# Changes to an antibody Fv against a bacterial OmpA family protein

The starting design was an antibody Fv modelled against a bacterial OmpA family protein, possibly a single domain of it. All structures and binding outcomes here came from computation, not from experiment.

Target: MKPDGAKILDRLVEFLNQNPDKRVELEGHADWIGTEKYNQGLSERRAASVRNYLVKKGINLNRITTRGFGELKPIADNKTREGRAKNRRVEVKVR

Starting design: VH: QVQLVETGGGLVQPGGSLRLSCEASEITLSKYEMTWVRQAPGKGLEWVSLIDEDGNTVLSDSLKGRFTVSRDNSKNTMNLEMNSLRAGDTAVYYCARLNEINSRSMDVWGQGTTVTVSS VL: AIQLTQSPSSLSASVGDRVTITCQATHDLYSELNWYQQKPGKAPKLLIYDADTLETGVPSRFSGSGFGTTFTFTISSLQPEDIATYFCHQTYDSELIFGPGTKVEIK

Predicted starting complex, target first:
């Protein structure tokens, strides 16, 4: 069972509240099913949904940037179900 | 105006085979992800398969090895080839278009075709 | 594989009542969950995509919310034409699994 993303993001909210000078970049990613154009849009939407969650939890929008990488930055083998699951992700970069 | 029409349903014996077709009008199927969804009598919706614009396919784990999804671009149809049919495959089979921009939502559905597997 | 549950499995309510249906996922879906209405004898109809965005032409009494593993579908004031079964549907991966459905009836 994969971890609850909302619980993980709530810990990020706590961190950002405790460190008001920190900003985050949200980097969306997809697996390779579908076209590159589709997956670019999907990865952007995935990052934006995390941003919207953080904003709803009170993080100021000016502390958050988003970027989608489509299917172009895999971290695992897209030929396997397990690899595709790892590629579907949003990476959080704290600055 | 956009329409999907499923054909090929009917009565078939256990162990038999059947081929369903989904024909589209007013859209070119190869420009969209397409999907098959089935519904057994009195039951919920069960996703069957997906075919993307590039021809990559994904099937439900329980149906792998028995079902194959394909597309015929010259006829603007999507097909579902069903083999080794069982009573549990009795259902109404729908085809649907996925809207990639709108979260792979199934925004256009056919009316369904009925498959009955019985002796 | 991702699994979805819905609660309640069925409900009866009066015209004008607020109706709420919950969908639970075994995996984080982010916001990638859609809702469908199916009236008896008909194909399903898309109501809501991406957790909370209303499909064009869908009445505003329908709404959705949620993120992660818990999602809520609401009919703010139940109408007679809303008798249907409602399904959630995940699109986080390409295995586009549906929830089991919630049957809504009028008292």
């Amino acid at each position: 069972m994969k971890p609850d993303g909302a619980k993980i993001l709530d810990r990020l909210v706590e961190f950002l509240n405790q460190n008001p000078d920190k900003r985050v970049e949200l980097e969306g990613h997809a697996d390779w099913i579908g076209t590159e154009k589709y997956n670019q849009g999907l990865s952007e939407r995935r990052a934006a949904s995390v941003r919207n969650y953080l904003v709803k939890k009170g993080i100021n929008l000016n502390r958050i940037t988003t970027r989608g990488f489509g299917e172009l930055k895999p971290i695992a083998d897209n030929k396997t179900r397990e690899g595709r699951a790892k590629n579907r992700r949003v990476e959080v970069k704290v600055r | 105006q956009v329409q999907l029409v499923e054909t090929g349903g009917g009565l078939v014996q256990p162990g038999g085979s059947l081929r369903l077709s989904c024909e589209a009008s007013e859209i070119t199927l190869s420009k969209y992800e397409m999907t098959w969804v089935r519904q057994a009598p009195g039951k919920g919706l069960e996703w069957v398969s997906l075919i993307d614009e590039d021809g990559n396919t994904v099937l439900s784990d329980s149906l792998k090895g028995r079902f194959t999804v394909s597309r015929d671009n010259s006829k603007n149809t999507m097909n579902l080839e069903m083999n080794s049919l069982r009573a549990g495959d009795t259902a109404v089979y729908y085809c649907a278009r996925l809207n990639e921009i709108n979260s792979r939502s199934m925004d256009v559905w056919g009316q369904g075709t009925t498959v009955t597997v019985s002796s | 594989a991702i699994q979805l549950t819905q609660s309640p499995s069925s409900l009866s309510a009066s015209v004008g009542d607020r109706v709420t249906i919950t969908c639970q996922a075994t995996h984080d879906l982010y916001s990638e969950l859609n809702w469908y209405q199916q009236k008896p004898g008909k194909a399903p109809k898309l109501l809501i995509y991406d957790a909370d965005t209303l499909e064009t032409g869908v009445p505003s009494r329908f709404s959705g919310s949620g993120f992660g593993t818990t999602f809520t579908f609401t009919i703010s004031s139940l109408q007679p034409e809303d008798i249907a079964t409602y399904f959630c549907h995940q699109t986080y991966d390409s295995e586009l699994i549906f929830g089991p459905g919630t049957k809504v009836e009028i008292k």

Numbering runs sequentially along each chain, and binder residues are marked VH or VL. VH CDR-H2 and CDR-H3 lay against the target's I33–T35 loop and nearby Y38. VL CDR-L1 and framework residue F67 covered the helix face around target V50, while CDR-L3 met target R46, R81 and R88. Each step altered the parent sequence, meaning the best design up to then, and was compared with it.

## Step 1: VL E95S

VL E95, in CDR-L3, formed a salt bridge with target R81. Serine there was predicted to be deleterious. The variant had no reliable pose, perhaps because a short, uncharged side chain could not replace that pairing.

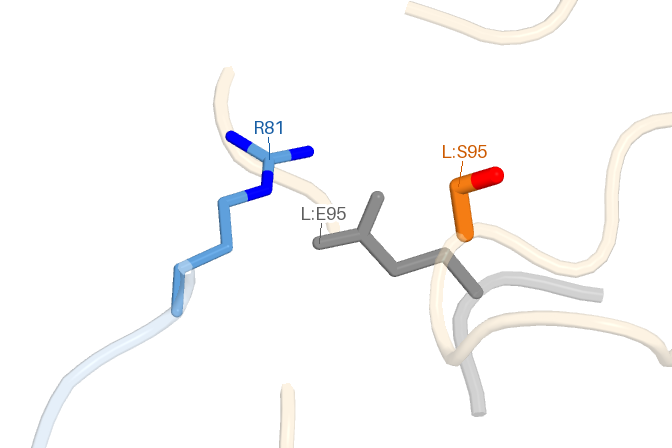
VL E95S overlaid on the parent pose by target R81, with the old side chain gray, the new one orange and target residues blue. Only one of the repeated predictions is pictured each time, with dashes for its possible hydrogen bonds; only those that persist from model to model count as bonds in the text.

## Step 2: VL D50F and D93A

VL D50 in CDR-L2 grazed target R45, and VL D93 in CDR-L3 lay against target R88 in a salt bridge. Together the changes were predicted to be deleterious, and the binding mode became uncertain. Both removed acids near arginines, so either could have been responsible.

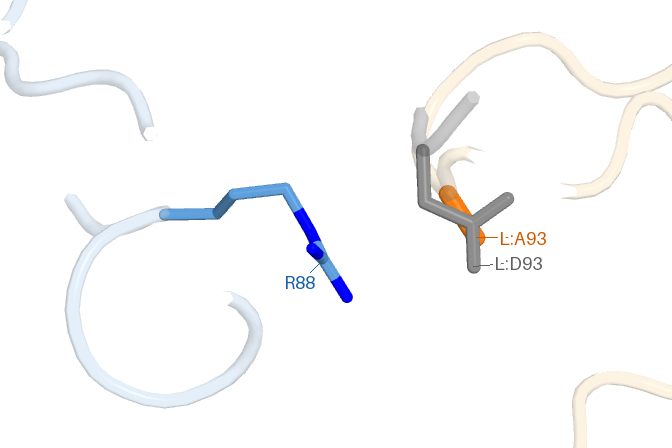
VL D93A overlaid on the parent pose beside target R88.

## Step 3: VL S94F

VL S94, in CDR-L3, rested on target I33. The prediction for phenylalanine was deleterious, with no dependable placement of the Fv. Although an aromatic ring can suit an isoleucine neighbour, this one may have lacked room.

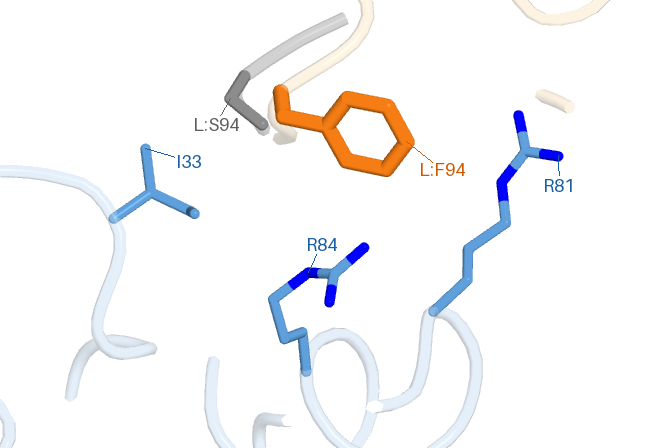
VL S94F overlaid on the parent pose near target I33, R81 and R84.

## Step 4: VL E95R

This change reversed the charge of VL E95, the partner of target R81. It was predicted to be deleterious and left the pose unresolved. Arginine would probably repel R81, and the serine and arginine results together suggested a need for the acid.

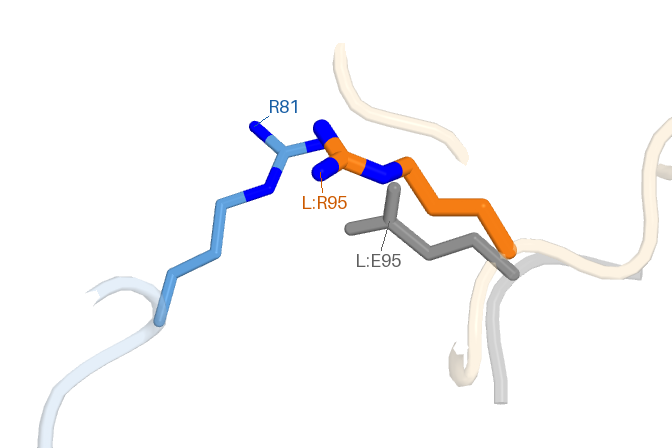
VL E95R overlaid on the parent pose opposite target R81.

## Step 5: VH E53L and R104Y

VH E53 in CDR-H2 touched target T35. VH R104 in CDR-H3 hydrogen-bonded to the target's I33 backbone and to Y38, against which it also lay. The pair was predicted to be deleterious. No trustworthy complex emerged; losing the arginine's hydrogen bonds was a plausible but untested cause.

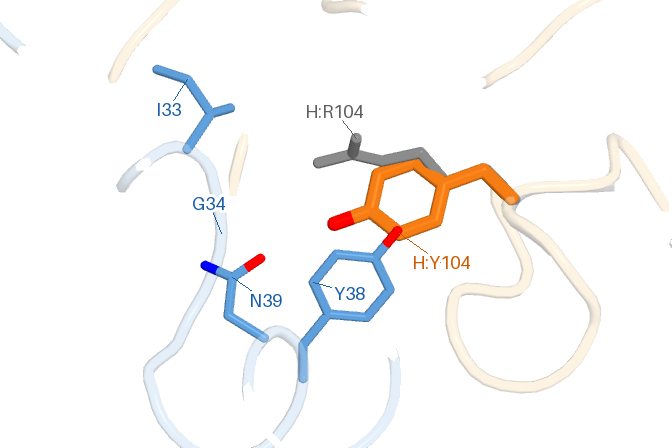
VH R104Y overlaid on the parent pose near target I33, G34 and Y38.

## Step 6: VH I101Q and VL Y30D

VH I101 in CDR-H3 brushed target R45. VL Y30 in CDR-L1 nestled against target R46, V50 and V90 and hydrogen-bonded to the V90 backbone. A deleterious effect was predicted, without a settled pose. Aspartate would cover the valines poorly, though the VH change may also have contributed.

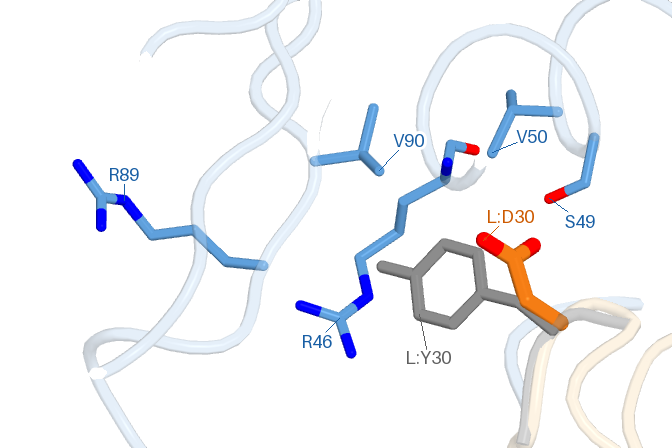
VL Y30D overlaid on the parent pose near target R46, V50 and V90.

## Step 7: VH E33P and VL Y30F

VH E33 in CDR-H1 skimmed target I33, G34 and Y38, while VL Y30 bonded to the target's V90 backbone. These changes were predicted to be deleterious, and the docking was unreliable. Phenylalanine kept the ring but lacked the hydroxyl, and proline could have distorted CDR-H1.

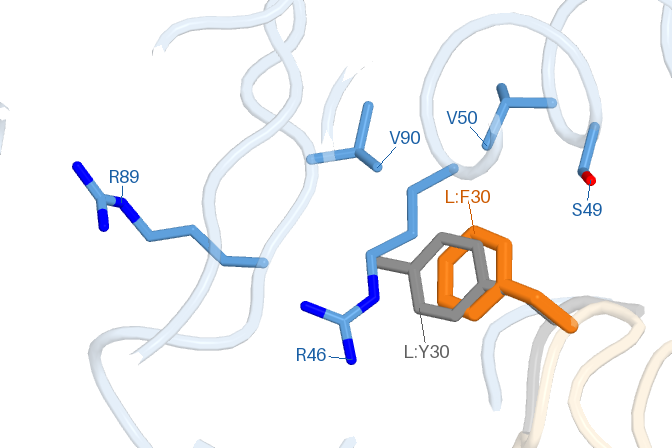
VL Y30F with target R46, V50 and V90.

## Step 8: VL Y30Q and D93W

VL Y30 covered target V50 and V90, and VL D93 paired with target R88. Replacing both was predicted to be deleterious. The Fv could not be placed with confidence, possibly because aromatic packing and a salt bridge were removed at once.

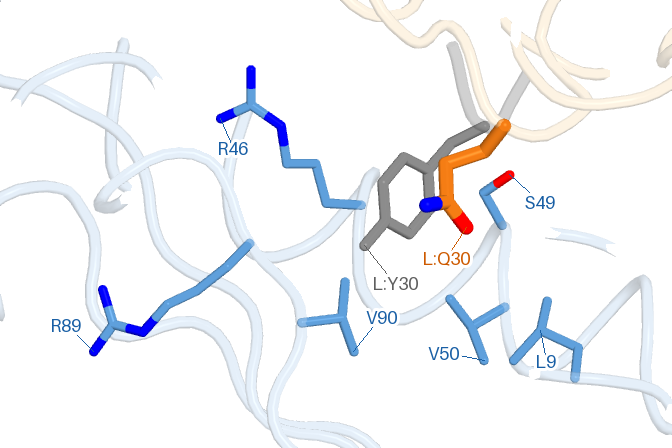
VL Y30Q among target R46, V50 and V90.

## Step 9: VH D52R, VL H27N and VL E32A

VH D52 in CDR-H2 hydrogen-bonded to the target's G34 backbone. In CDR-L1, VL H27 touched target K2, and VL E32 formed a salt bridge with target R46. The combination was predicted to be deleterious and gave no clear pose. Crowding at G34 or loss of the salt bridge could explain this.

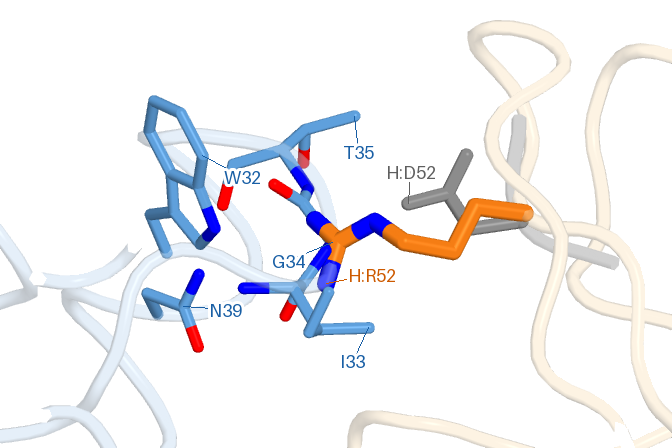
VH D52R overlaid on the parent pose by target I33, G34 and T35.

## Step 10: VH I101W, VL D93E and VL E95I

VH I101 lay at the edge of target R45, while VL D93 and E95 paired with target R88 and R81, respectively. This set was predicted to be deleterious, leaving the arrangement in doubt. Losing the acid at VL 95 fitted steps 1 and 4, although the other changes were not separated from it.

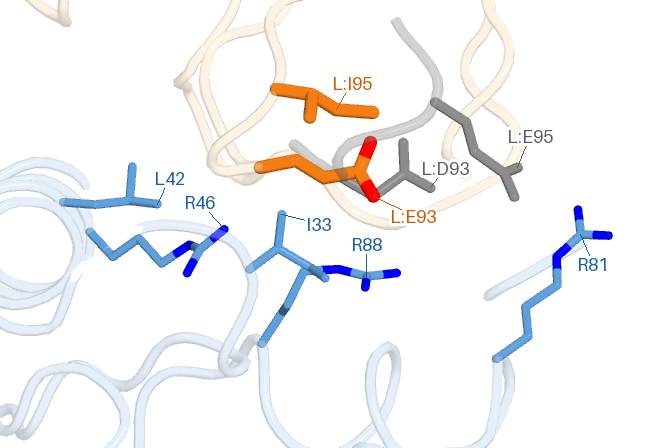
VL D93E and E95I near target R81 and R88.

## Step 11: VH S105I

VH S105, in CDR-H3, had no consistent contact with the target. Isoleucine was predicted to be strongly beneficial and entered the parent sequence. It made no lasting contact either, but neighbouring VH R104 gained a backbone hydrogen bond with target Y38, while VH D52 stopped packing against target G34. The branched side chain may have acted indirectly by steadying CDR-H3.

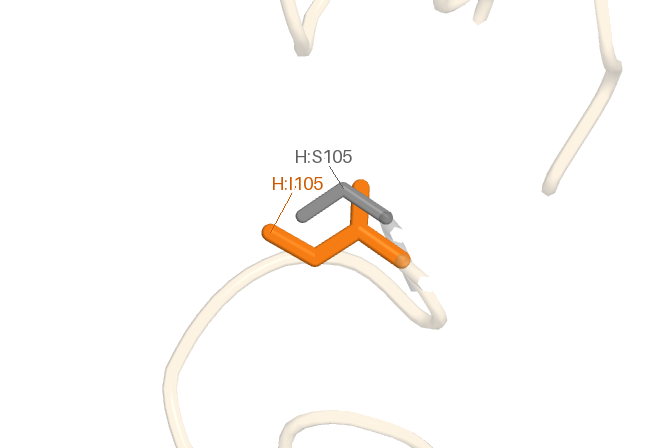
VH S105I, with no target residue near enough to draw.

## Step 12: VH E33H, D52S and I101Y

VH E33 grazed target I33 and G34, VH D52 bonded to the G34 backbone, and VH I101 brushed target R45. The trio was predicted to be beneficial and was carried forward.

VH H33 now lay against target Y38, VH S52 only skimmed target I33 and G34, and VH Y101 had no regular partner. VH E53 gained hydrogen bonds to target T35 and packing against Y38. Meanwhile, VH R104 lost its bond to target I33 and its backbone bond with Y38, and VL Y30 slipped off target R46. The fit around Y38 may have improved, but no single change could be credited.

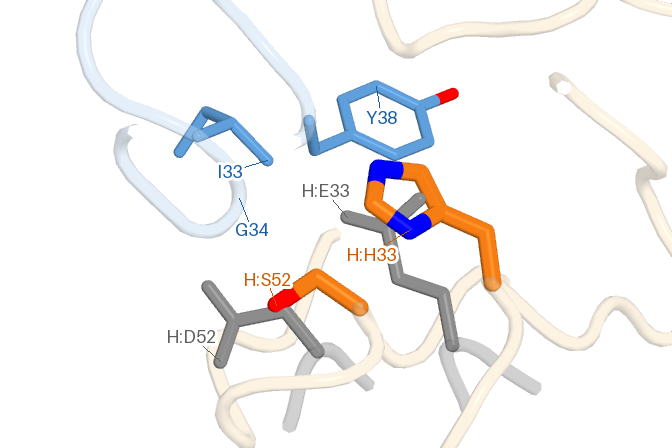
VH E33H and D52S beside target I33, G34 and Y38.

## Step 13: VH H33L

VH H33 sat against target Y38. Leucine was predicted to be strongly deleterious. It found no stable contact, and VH E53 lost its bonds to target T35 and its packing on Y38, although VL S94 regained target I33. This position may have preferred a polar side chain.

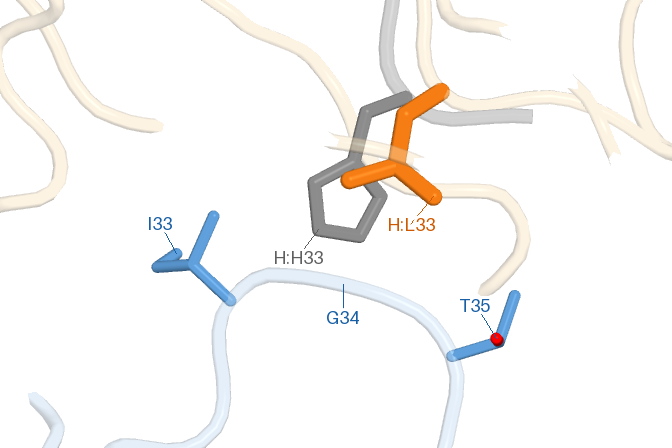
VH H33L near target I33, G34 and T35, with the parent overlaid on the new pose.

## Step 14: VH H33E and VL H27Y

VH H33, against target Y38, reverted to glutamate, while VL H27, against target K2, became tyrosine. The predicted effect was beneficial, and both changes joined the parent sequence.

VH E33 only grazed target G34, and VL Y27 kept the K2 contact. VH R104 recovered its bonds with target I33 and Y38, and the VH N102 backbone bonded to target R45. VH E53 lost the same contacts as in step 13, so that loss alone hardly explained the leucine result. Better seating of CDR-H3 may have helped, though neither change was isolated.

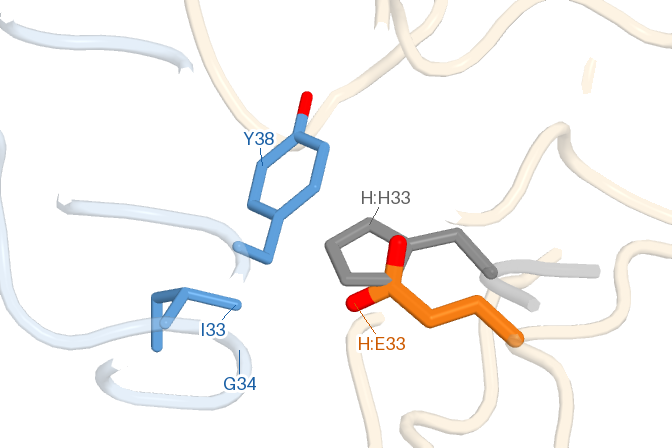
VH H33E near target I33, G34 and Y38.

## Step 15: VL D28E and Y92W

VL D28 in CDR-L1 touched target G5. VL Y92 in CDR-L3 lay against target R46 and R88 and hydrogen-bonded with both. The pair was predicted to be neutral and was not kept.

VL E28 bonded to the target's G5 backbone but approached the like-charged D4. VL W92 kept the arginine packing and reached target R89, but lost the R88 backbone bond. VL E32 gained packing on target R46, while VL Y30 lost contacts with R46, R89 and V90. Gains and losses may have cancelled.

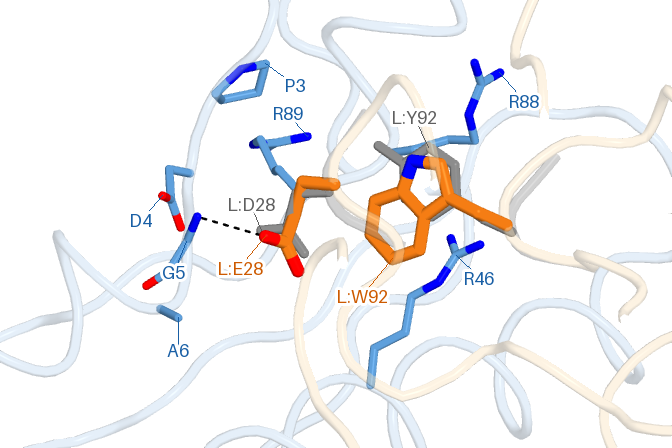
VL Y92W and D28E with target D4, G5, R46, R88 and R89.

## Step 16: VH V58Y

VH V58, in CDR-H2, just reached target I33. Tyrosine was predicted to be neutral, so the parent sequence stood. The ring settled against I33, and VH K64 no longer sat close to the like-charged target R81. The contacts did not explain the lack of a gain.

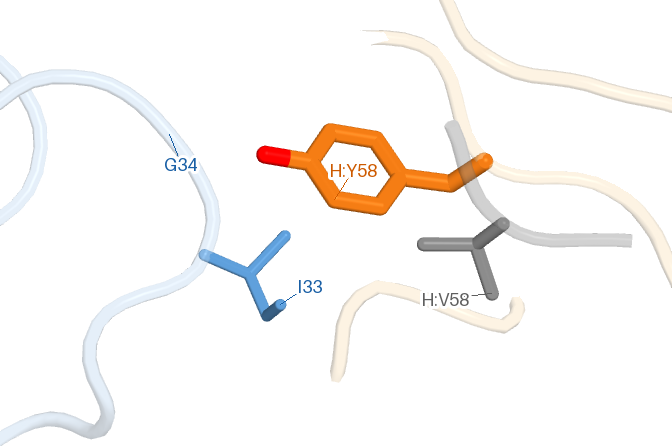
VH V58Y beside target I33 and G34.

## Step 17: VH S52H

VH S52 made glancing contact with target G34. For histidine, the prediction was strongly deleterious. The ring pressed against G34, while VH N102 and R104 lost their hydrogen bonds with target R45, I33 and Y38. The added bulk probably pushed CDR-H3 out of register.

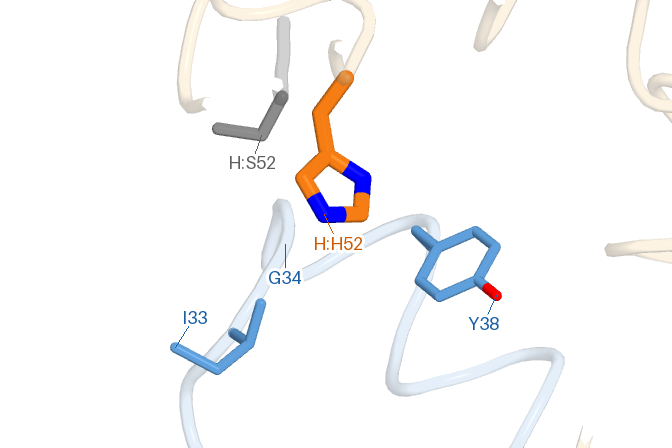
VH S52H near target I33, G34 and Y38.

## Step 18: VL Y92R

The ring of VL Y92 lay against target R46 and R88. Arginine in its place was predicted to be strongly deleterious. Hydrogen bonds with both remained, but the packing vanished and positive charges were brought together. Repulsion and loss of the aromatic surface were the likely causes.

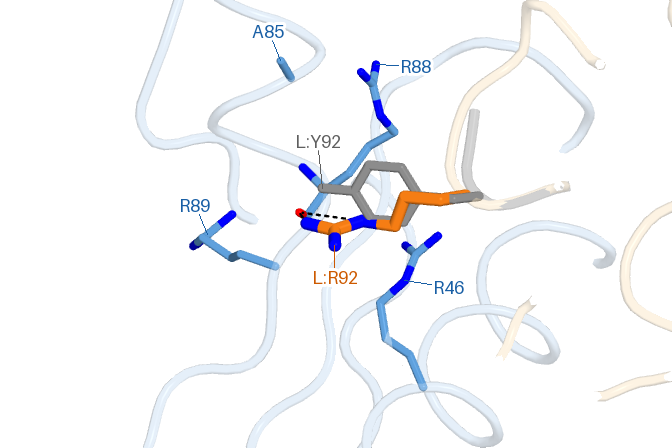
VL Y92R among target R46, R88 and R89.

## The resulting design

The best design was the one from step 14, which differed from the start by VH D52S, I101Y and S105I and VL H27Y. Its predicted binding was far better, and its modelled interface was confident. That model also showed VH Y101 packed against and hydrogen-bonded to target K37, and a salt bridge between VL D52 and target K56.

Final design: VH: QVQLVETGGGLVQPGGSLRLSCEASEITLSKYEMTWVRQAPGKGLEWVSLISEDGNTVLSDSLKGRFTVSRDNSKNTMNLEMNSLRAGDTAVYYCARLNEYNSRIMDVWGQGTTVTVSS VL: AIQLTQSPSSLSASVGDRVTITCQATYDLYSELNWYQQKPGKAPKLLIYDADTLETGVPSRFSGSGFGTTFTFTISSLQPEDIATYFCHQTYDSELIFGPGTKVEIK

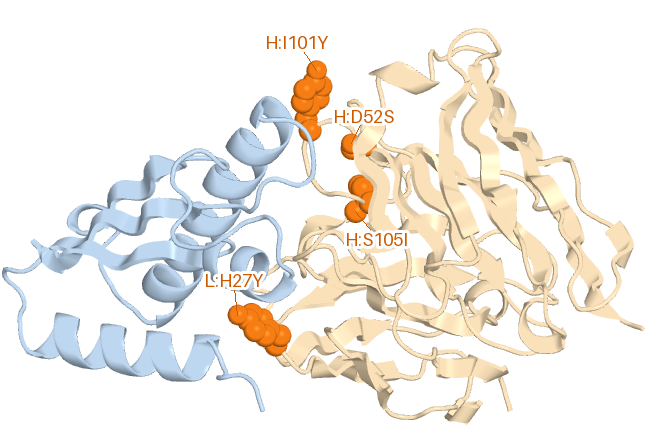
The final complex, with the target pale blue, the binder pale orange and side chains that differ from the start as orange spheres.

## What the target wants from a binder

The predictions favored acids and aromatics against the target's arginines. The clearest cases were glutamate at VL 95 facing R81 and an aromatic ring at VL 92 against R46 and R88. VL E32 and D93 supplied further salt bridges, and VL Y30 and F67 covered the patch around target V50. However, the first three were changed only in combinations, and F67 was never varied.

Around target I33, G34 and Y38, the predictions favored VH R104 as a hydrogen-bonding partner, isoleucine beside it at VH 105, a small residue at VH 52 and a polar one at VH 33. They argued against positive charge at VL 92 or 95, bulk at VH 52 or VL 94, and leucine at VH 33.